Engineer: A tyrosine sits on a helix of our target, the bacterial ferric uptake regulation protein, in a site that mixes hydrophobic and charged side chains.

The target sequence is: MPHSHRHEQGCCEEGPGSRVEAAVLRMKQKSMRVTSPRLAMLKALASAKHPLSAEQVHVAAGDDKLDLVTVYRSLGAMDDAGIVQRHPLERGRSLYALVTPGHHHHHVICRRCGKIERLPGCDTSRLEAAARTKGYGELTHVMEIYGICPACIPSSHA

The starting minibinder, 63 residues long, is: QSAARLEMAMHRFRQRAKERGLPGLADDEASFRRVEALVRANPDLSDRDLLRAVDRLFEEIAQ

Backbone model:
């Protein structure tokens, strides 16, 4: 989706506060409660430079009374609702990021250590054009690439 | 929500491995498969009871 106030440089970056406000609006549109713990987690995710584990979200949320079980439940509920995106790693680990509608996520993720690298280019337009030729509208997509990073390849047994 | 429950269970197992000084169990494929099987077999356990079951499983493996 185009950003309403920017016309340059491809993808625009919004500040963390604007991304939190948009996520809150999407939660309300889905009839989800925006509890104080959920708001703290959204702020943590919006401020982060990369996806976070549930433990990292817990620390960054900064609420000593928030237990980790509640963090897992909240992230799960927000993932189910499309507010956050879960990136599965090996052996039951996951990383979480705030969903930003209209942005293409072109990253490769090491499923062993969680390293994330940006990939150049975004080319889902051919697939979207093909879907439109078949008469589909209101297209959305999710695209992530998973692999094993160079540091993990020699030690696949770690 | 089964993915989140598995993630929670594995975090608990790894926590126990760290506390017991057994870091090899934290990244062990066989241990992961046992935790995964435990979670899948018990969809109706409360989160508290699931974590208690994970603790019991950890003690079985650590012996």
């Amino acid at each position: 989706m185009p950003h309403s106030h920017r016309h340059e440089q491809g993808c625009c970056e919004e500040g963390p506060g604007s991304r939190v406000e948009a996520a809150v609006l999407r939660m309300k549109q889905k009839s989800m409660r925006v509890t104080s713990p959920r708001l703290a987690m959204l702020k943590a995710l919006a401020s982060a430079k990369h996806p976070l584990s549930a433990e990292q979200v817990h620390v960054a949320a900064g609420d000593d009374k928030l237990d980790l079980v509640t963090v897992y439940r909240s992230l799960g509920a927000m993932d189910d609702a499309g507010i956050v995106q879960r990136h599965p790693l090996e052996r039951g680990r996951s990383l979480y990021a705030l969903v930003t509608p209209g942005h293409h996520h072109h990253h490769v993720i090491c499923r062993r250590c969680g390293k994330i690298e940006r990939l150049p280019g975004c080319d889902t337009s051919r697939l979207e054009a093909a879907a439109r030729t078949k008469g589909y509208g209101e297209l959305t997509h999710v695209m992530e690439i998973y692999g094993i990073c160079p540091a993990c390849i020699p030690s696949s047994h770690a | 929500q089964s993915a989140a429950r598995l993630e929670m269970a594995m975090h608990r197992f790894r926590q126990r491995a760290k506390e017991r000084g057994l870091p090899g169990l934290a990244d062990d494929e066989a241990s992961f498969r046992r935790v995964e099987a435990l979670v899948r077999a018990n969809p109706d356990l409360s989160d508290r009871d699931l974590l208690r079951a994970v603790d019991r499983l950890f003690e079985e493996i650590a012996q």

Analyst: Every verdict on binding is a prediction from a modelled interface, with structures and outcomes alike computed rather than measured. Each step is compared with the template, the best design so far.

Engineer: Binder Glu7, in helix 1, lies against target Tyr72 and hydrogen-bonds to Ser94 and Tyr96, close to the like-charged Glu55. How does p.Glu7Ser alter recognition of the target?

Analyst: Predicted recognition worsens sharply, and no reliable binding pose emerges. Serine is probably too short to reach the hydroxyl groups that glutamate engages.

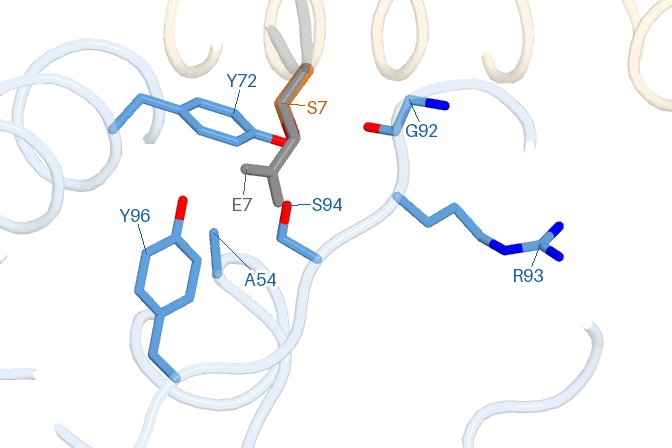
Binder p.Glu7Ser is laid onto the template's pose, with the old side chain gray, the new one orange, and target residues including Tyr72, Ser94 and Tyr96 blue. Throughout, dashed lines are the polar contacts of just the one model drawn; the text counts only contacts that most of the models share.

Engineer: Binder Ala3, in a loop, touches target Arg86, while binder Met10 in helix 1 grazes target Arg91 and Gly92. Which direction does binding move with p.Ala3Val and p.Met10Leu?

Analyst: Upward, in the prediction, so both enter the template. Val3 keeps the Arg86 contact and Leu10 settles against Gly92. Binder Met8 gains target Leu68, and binder His11 shifts its hydrogen bond from target Glu55 to Tyr72. Snugger packing may explain the gain, but neither substitution can be credited alone.

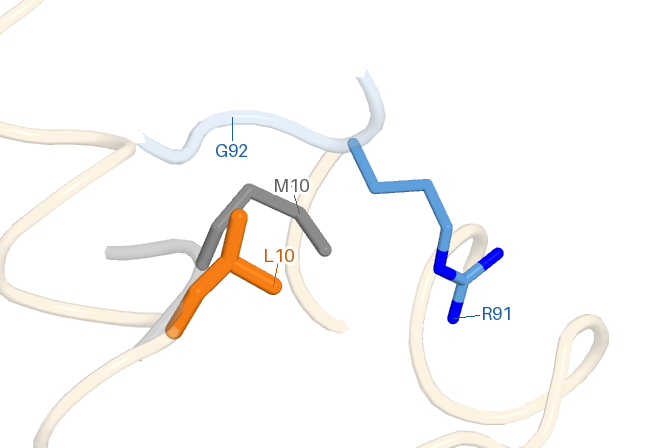
Binder p.Met10Leu is shown with target Arg91 and Gly92.

Engineer: Binder Glu7 now also forms a salt bridge with target Arg86. Binder Arg48, in helix 4, pairs with target Asp67 and touches Val69. Do p.Glu7Asp and p.Arg48Ser reduce affinity?

Analyst: Yes, predicted affinity falls steeply, and the binder has no dependable placement. Aspartate keeps the charge but may lack the reach, while serine gives up a positive charge. Their effects cannot be separated here.

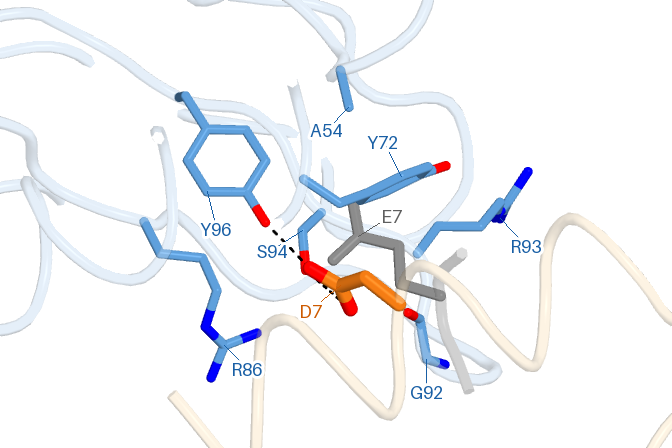
Binder p.Glu7Asp is shown with target Tyr72, Arg86, Ser94 and Tyr96.

Engineer: Binder Glu29, in helix 3, makes a salt bridge with target Arg91. What consequence does p.Glu29Asp have?

Analyst: Essentially none is predicted, and the template keeps glutamate. Aspartate makes the same bridge, perhaps because the flexible arginine can accommodate a shorter partner.

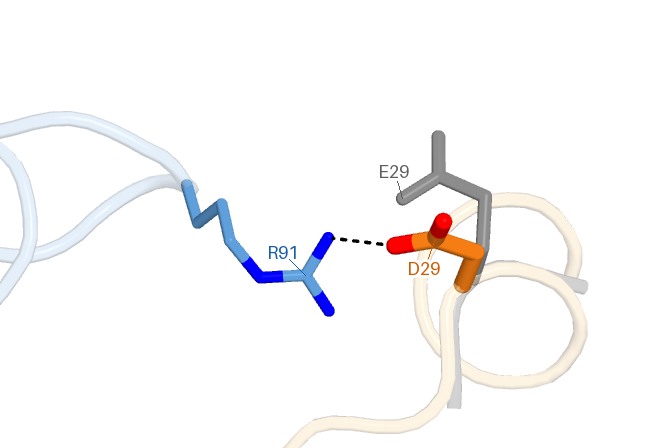
Binder p.Glu29Asp is shown with target Arg91.

Engineer: Binder Phe32, also in helix 3, rests against that same arginine. How does p.Phe32Ile alter recognition?

Analyst: Modelled recognition is about unchanged, so phenylalanine stays. Isoleucine still touches target Arg91, which seems sufficient in this template, although binder Asp27 loses its backbone hydrogen bond to that residue.

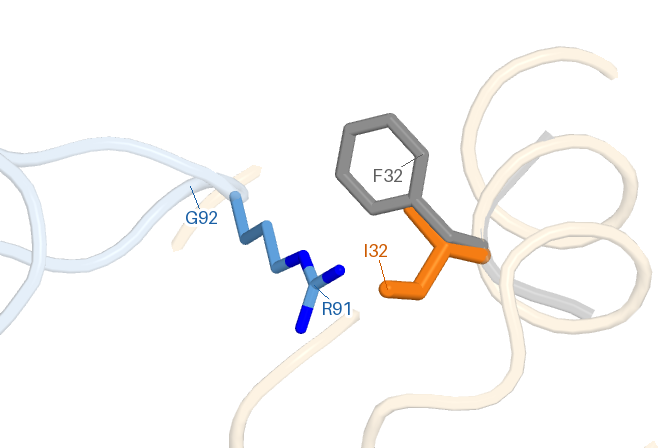
Binder p.Phe32Ile is shown with target Arg91 and Gly92.

Engineer: Binder Glu7 pairs with target Arg86 and hydrogen-bonds to Tyr96 and to both the side chain and backbone of Ser94. Which way does binding move with p.Glu7Lys?

Analyst: Far downward, by prediction, with no trustworthy pose. Lysine has length, but its positive tip cannot accept hydrogen bonds and would probably be repelled by the arginine.

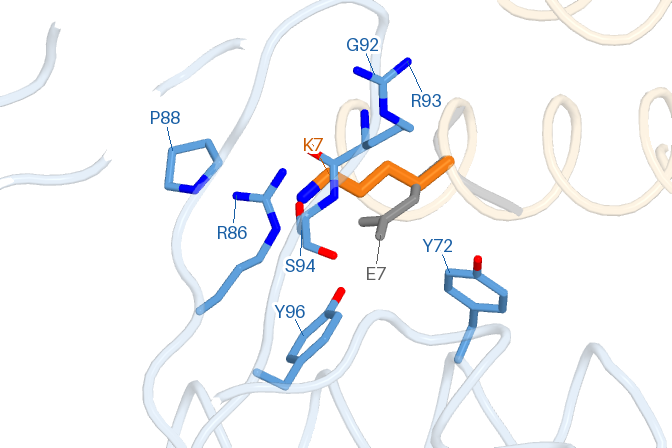
Binder p.Glu7Lys is laid onto the template's pose beside target Tyr72, Arg86, Ser94 and Tyr96.

Engineer: That glutamate also lies against target Tyr72 and the stretch from Gly92 to Ser94. Does p.Glu7Ile reduce affinity?

Analyst: Yes, expected affinity drops greatly, and the binder's position becomes uncertain. Isoleucine offers a hydrophobic surface without side-chain hydrogen bonds, which suggests that such a surface cannot replace the polar network.

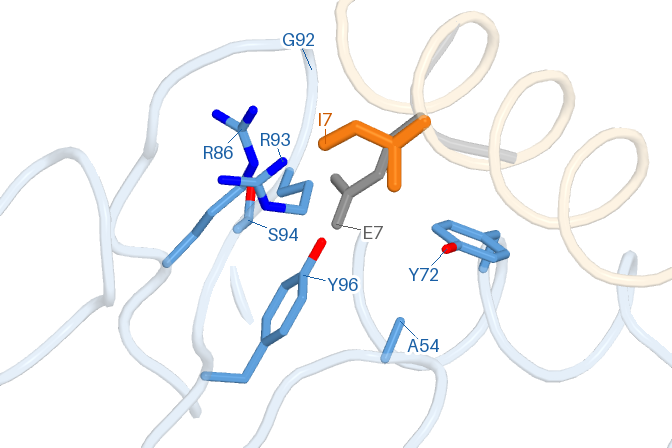
Binder p.Glu7Ile is laid onto the template's pose beside target Tyr72, Gly92, Ser94 and Tyr96.

Engineer: Binder Arg48 still bridges to target Asp67 and touches Val69. What does p.Arg48Asp do to binding?

Analyst: Predicted binding becomes weaker. Asp48 makes no lasting contact, plausibly because it is short and shares the charge of Asp67. Despite some new contacts elsewhere, binder Glu7 loses its hydrogen bond to the backbone of target Ser94, and binder Met8 leaves target Leu68.

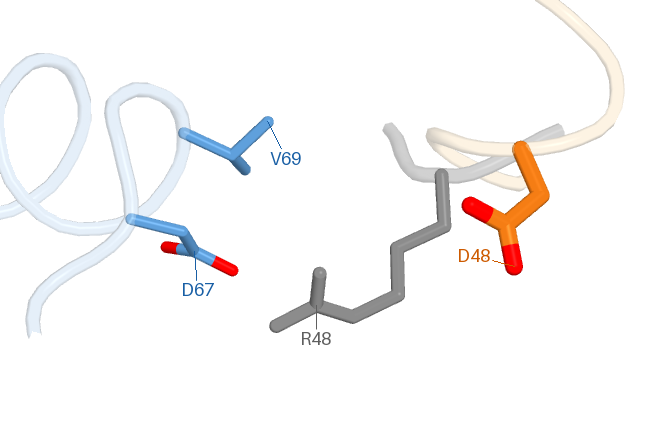
Binder p.Arg48Asp is shown with target Asp67 and Val69.

Engineer: Binder Arg12, in helix 1, leans on target Leu68. How does p.Arg12His alter recognition?

Analyst: It worsens greatly in the prediction. His12 holds no stable contact, binder Met8 loses target Leu68, and binder His11 switches its hydrogen bond from target Tyr72 back to Glu55. Arginine's long hydrocarbon stem may cover the leucine in a way that a compact ring cannot.

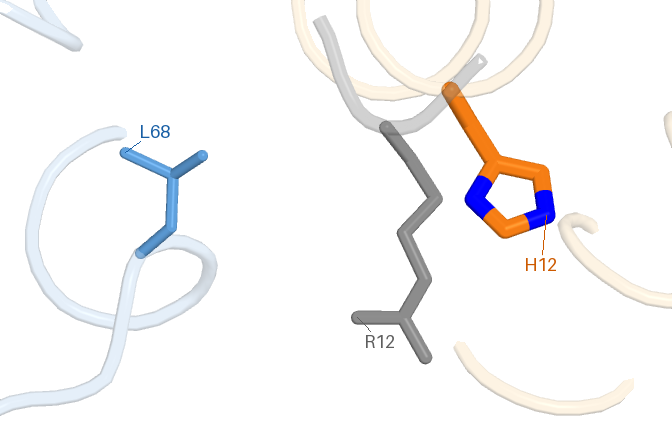
Binder p.Arg12His is shown with target Leu68.

Engineer: One helical turn along, binder Gln15 only brushes target His58 and Leu68. Which direction does binding take with p.Gln15Met?

Analyst: Upward, as modelled, and Met15 joins the template. It fits against both residues, and binder His11 also gains contact with target His58. A flexible, nonpolar side chain probably suits this patch better than an amide does.

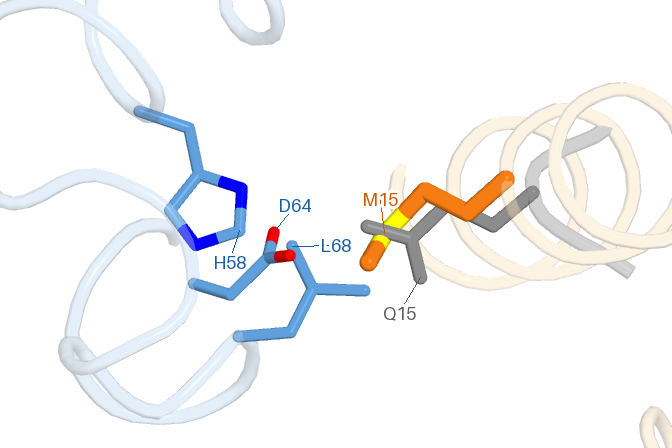
Binder p.Gln15Met is shown with target His58, Asp64 and Leu68.

Engineer: With binder Met15 against target His58 and Leu68, and binder Glu29 paired with target Arg91, do p.Met15Ala and p.Glu29Pro reduce affinity?

Analyst: Yes, computed affinity decreases sharply. Neither new residue keeps a steady hold on the target, and binder Glu7, Met8 and His11 each lose contact with a partner. Alanine likely uncovers the hydrophobic patch, while proline removes a charge and may disturb helix 3. Either or both could be responsible.

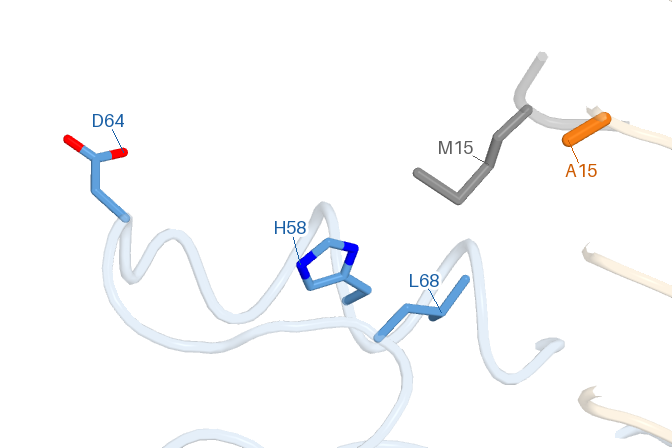
Binder p.Met15Ala is shown with target His58, Asp64 and Leu68.

Engineer: Binder Leu22 sits in a loop, without persistent target contact. What consequence does p.Leu22Arg have?

Analyst: Binding is predicted to become stronger, so Arg22 is carried forward. It has no persistent contact either. Binder Leu6 replaces Leu10 against target Gly92, and binder Glu7 loses its bridge to target Arg86. These contacts do not explain the gain.

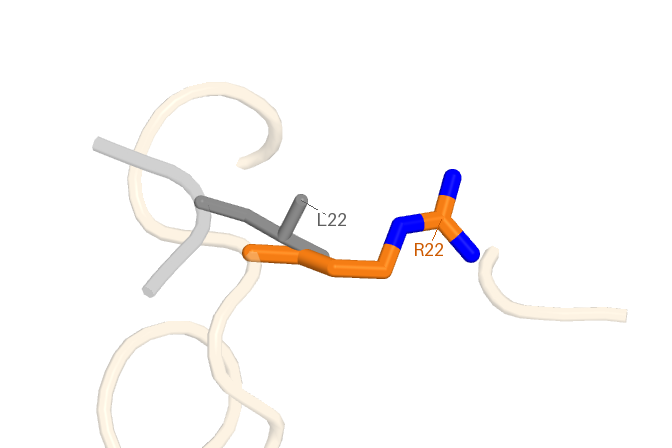
Binder p.Leu22Arg is shown with no target residue close enough to draw.

Engineer: Binder Phe32 rests on target Arg91, while binder Arg48 now only skims target Asp67 and Val69. How do p.Phe32Gly and p.Arg48Ile alter recognition?

Analyst: Predicted recognition becomes much worse. Gly32 loses the arginine, Ile48 merely grazes Val69, and binder Leu6 leaves target Gly92. Glycine may loosen helix 3 as well as removing the ring, but its share of the loss is unknown.

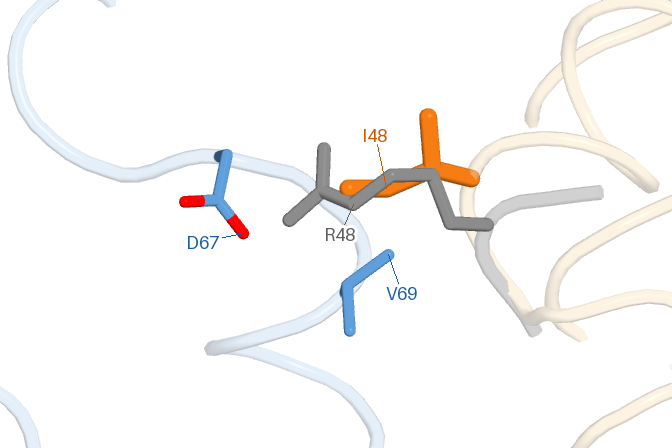
Binder p.Arg48Ile is shown with target Asp67 and Val69.

Engineer: Binder Asp47, in helix 4, touches target Val69 and pairs with Arg73, as binder Glu29 does with target Arg91. Where does binding go with p.Glu29Asp and p.Asp47Glu?

Analyst: Far downward in the prediction, leaving no reliable pose although both charges are preserved. Since p.Glu29Asp is tolerated in an earlier template, the extra length at position 47 is the likelier cause, but this step does not isolate it.

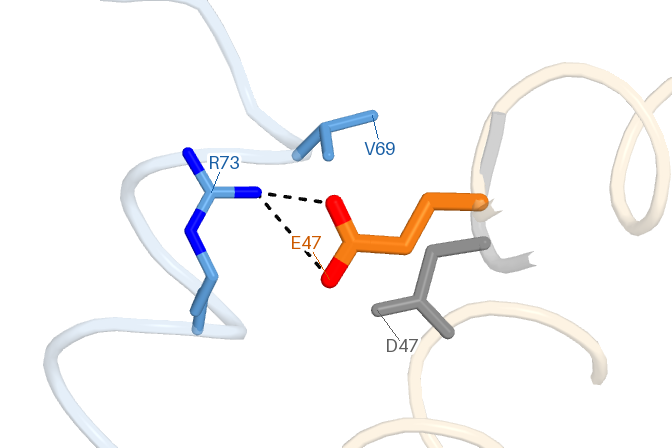
Binder p.Asp47Glu is shown with target Val69 and Arg73.

Engineer: In helix 1, binder Met8 nestles among target Leu68, Val69 and Tyr72. Binder His11 touches target Glu55, His58 and Leu68 and hydrogen-bonds to Tyr72. Do p.Met8Ala and p.His11Tyr reduce affinity?

Analyst: Yes, modelled affinity falls heavily, and the binder cannot be placed with confidence. Alanine may leave a hollow, while tyrosine may crowd its neighbours. The pair does not reveal which matters more.

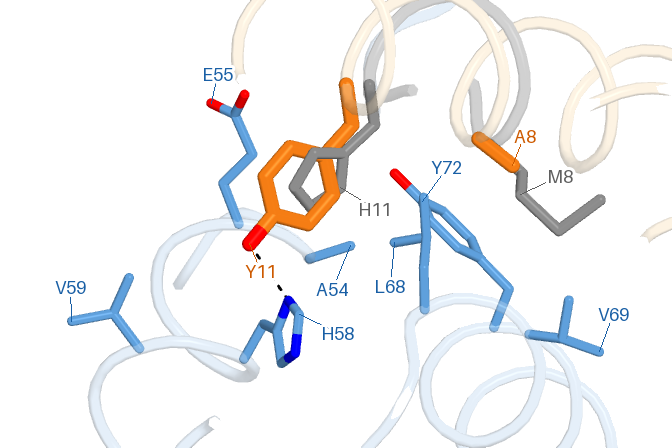
Binder p.Met8Ala and p.His11Tyr are shown with target Glu55, His58, Leu68, Val69 and Tyr72.

Engineer: Binder Phe32 still lies against target Arg91. What consequence does p.Phe32Ile have now that the template carries Met15 and Arg22?

Analyst: Predicted binding becomes weaker. Ile32 keeps the contact, but binder Leu6 loses target Gly92. Binder Arg14 gives up its salt bridge with target Glu55, reaching instead the backbone of Arg91 and the like-charged Arg93. That rearrangement may be why a substitution that is neutral in one template is costly in another.

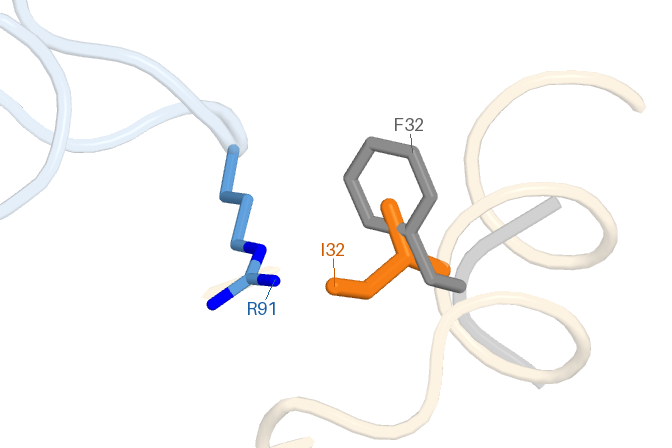
Binder p.Phe32Ile is shown with target Arg91.

Engineer: Binder Glu7 retains its hydrogen bonds to target Ser94 and Tyr96, and binder Arg48 lightly touches target Asp67 and Val69. How do p.Glu7Trp and p.Arg48Val alter recognition?

Analyst: It is predicted to worsen severely, with no credible pose. Tryptophan is probably too bulky and cannot reproduce the carboxylate's bonds. That fits the other substitutions at position 7, though valine may contribute.

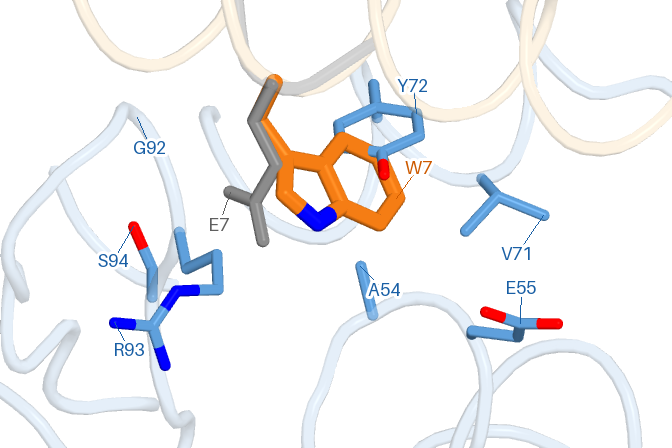
Binder p.Glu7Trp is laid onto the template's pose beside target Glu55, Tyr72, Arg93 and Ser94.

Engineer: Binder Met8 contacts target Leu68, Val69 and Tyr72, and binder Phe32 contacts target Arg91. Which direction does binding move with p.Met8Phe and p.Phe32Ala?

Analyst: Steeply downward, as computed, and the pose is unresolved. A rigid ring may not fit where methionine can bend, and alanine offers the arginine little surface. Neither effect is isolated.

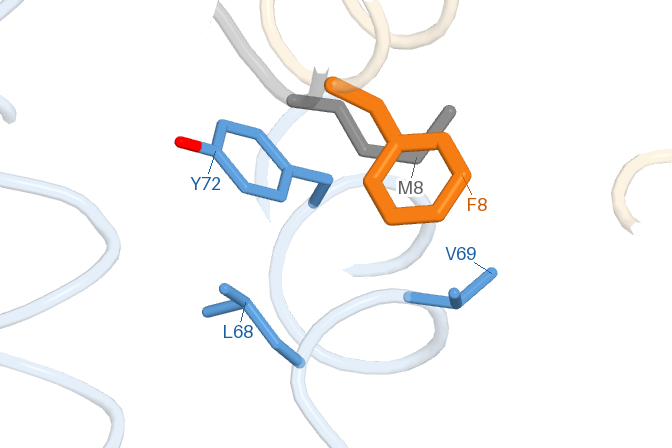
Binder p.Met8Phe is shown with target Leu68, Val69 and Tyr72.

Engineer: Binder His11 sits among target Glu55, His58, Leu68 and Tyr72, hydrogen-bonding to the tyrosine. Does p.His11Phe reduce affinity?

Analyst: Yes, predicted affinity decreases greatly. Phenylalanine touches the same residues but cannot form the hydrogen bond, and binder Met15 loses target Leu68. The position appears to need histidine's polarity, its smaller size, or both.

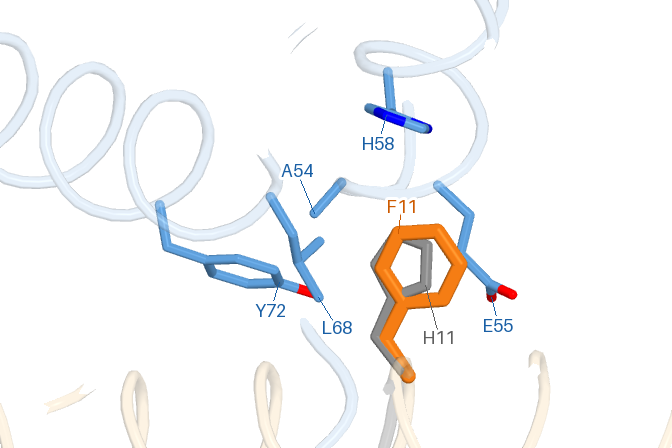
Binder p.His11Phe is shown with target Glu55, His58, Leu68 and Tyr72.

Engineer: Which design is best overall?

Analyst: The template carrying p.Ala3Val, p.Met10Leu, p.Gln15Met and p.Leu22Arg. It is predicted to bind far better than the start, with a confidently modelled interface.

Its sequence is: QSVARLEMALHRFRMRAKERGRPGLADDEASFRRVEALVRANPDLSDRDLLRAVDRLFEEIAQ

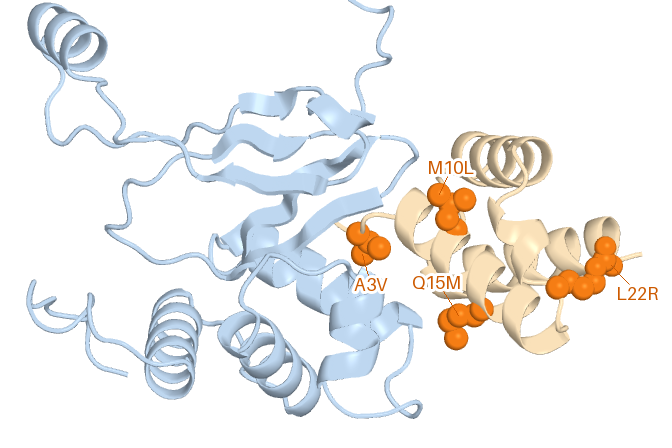
The final complex shows the target in pale blue and the binder in pale orange, with side chains that differ from the start as orange spheres.

Engineer: What does this target want from a binder?

Analyst: The predictions favor an interface carried by helix 1. Binder Glu7 supplies a long carboxylate for target Ser94 and Tyr96, and binder His11 a small polar ring for target Tyr72. Binder Met8, Arg12 and Met15 surround target Leu68 with long, flexible side chains. Around that core, the predictions favor an acid at binder position 29 and phenylalanine at 32 for target Arg91, and probably a short acid at 47 for target Arg73. They disfavor replacing binder Glu7, putting phenylalanine at 11 or histidine at 12, and reversing the charge at 48. Paired substitutions also caution against trimming binder positions 8, 15 and 32.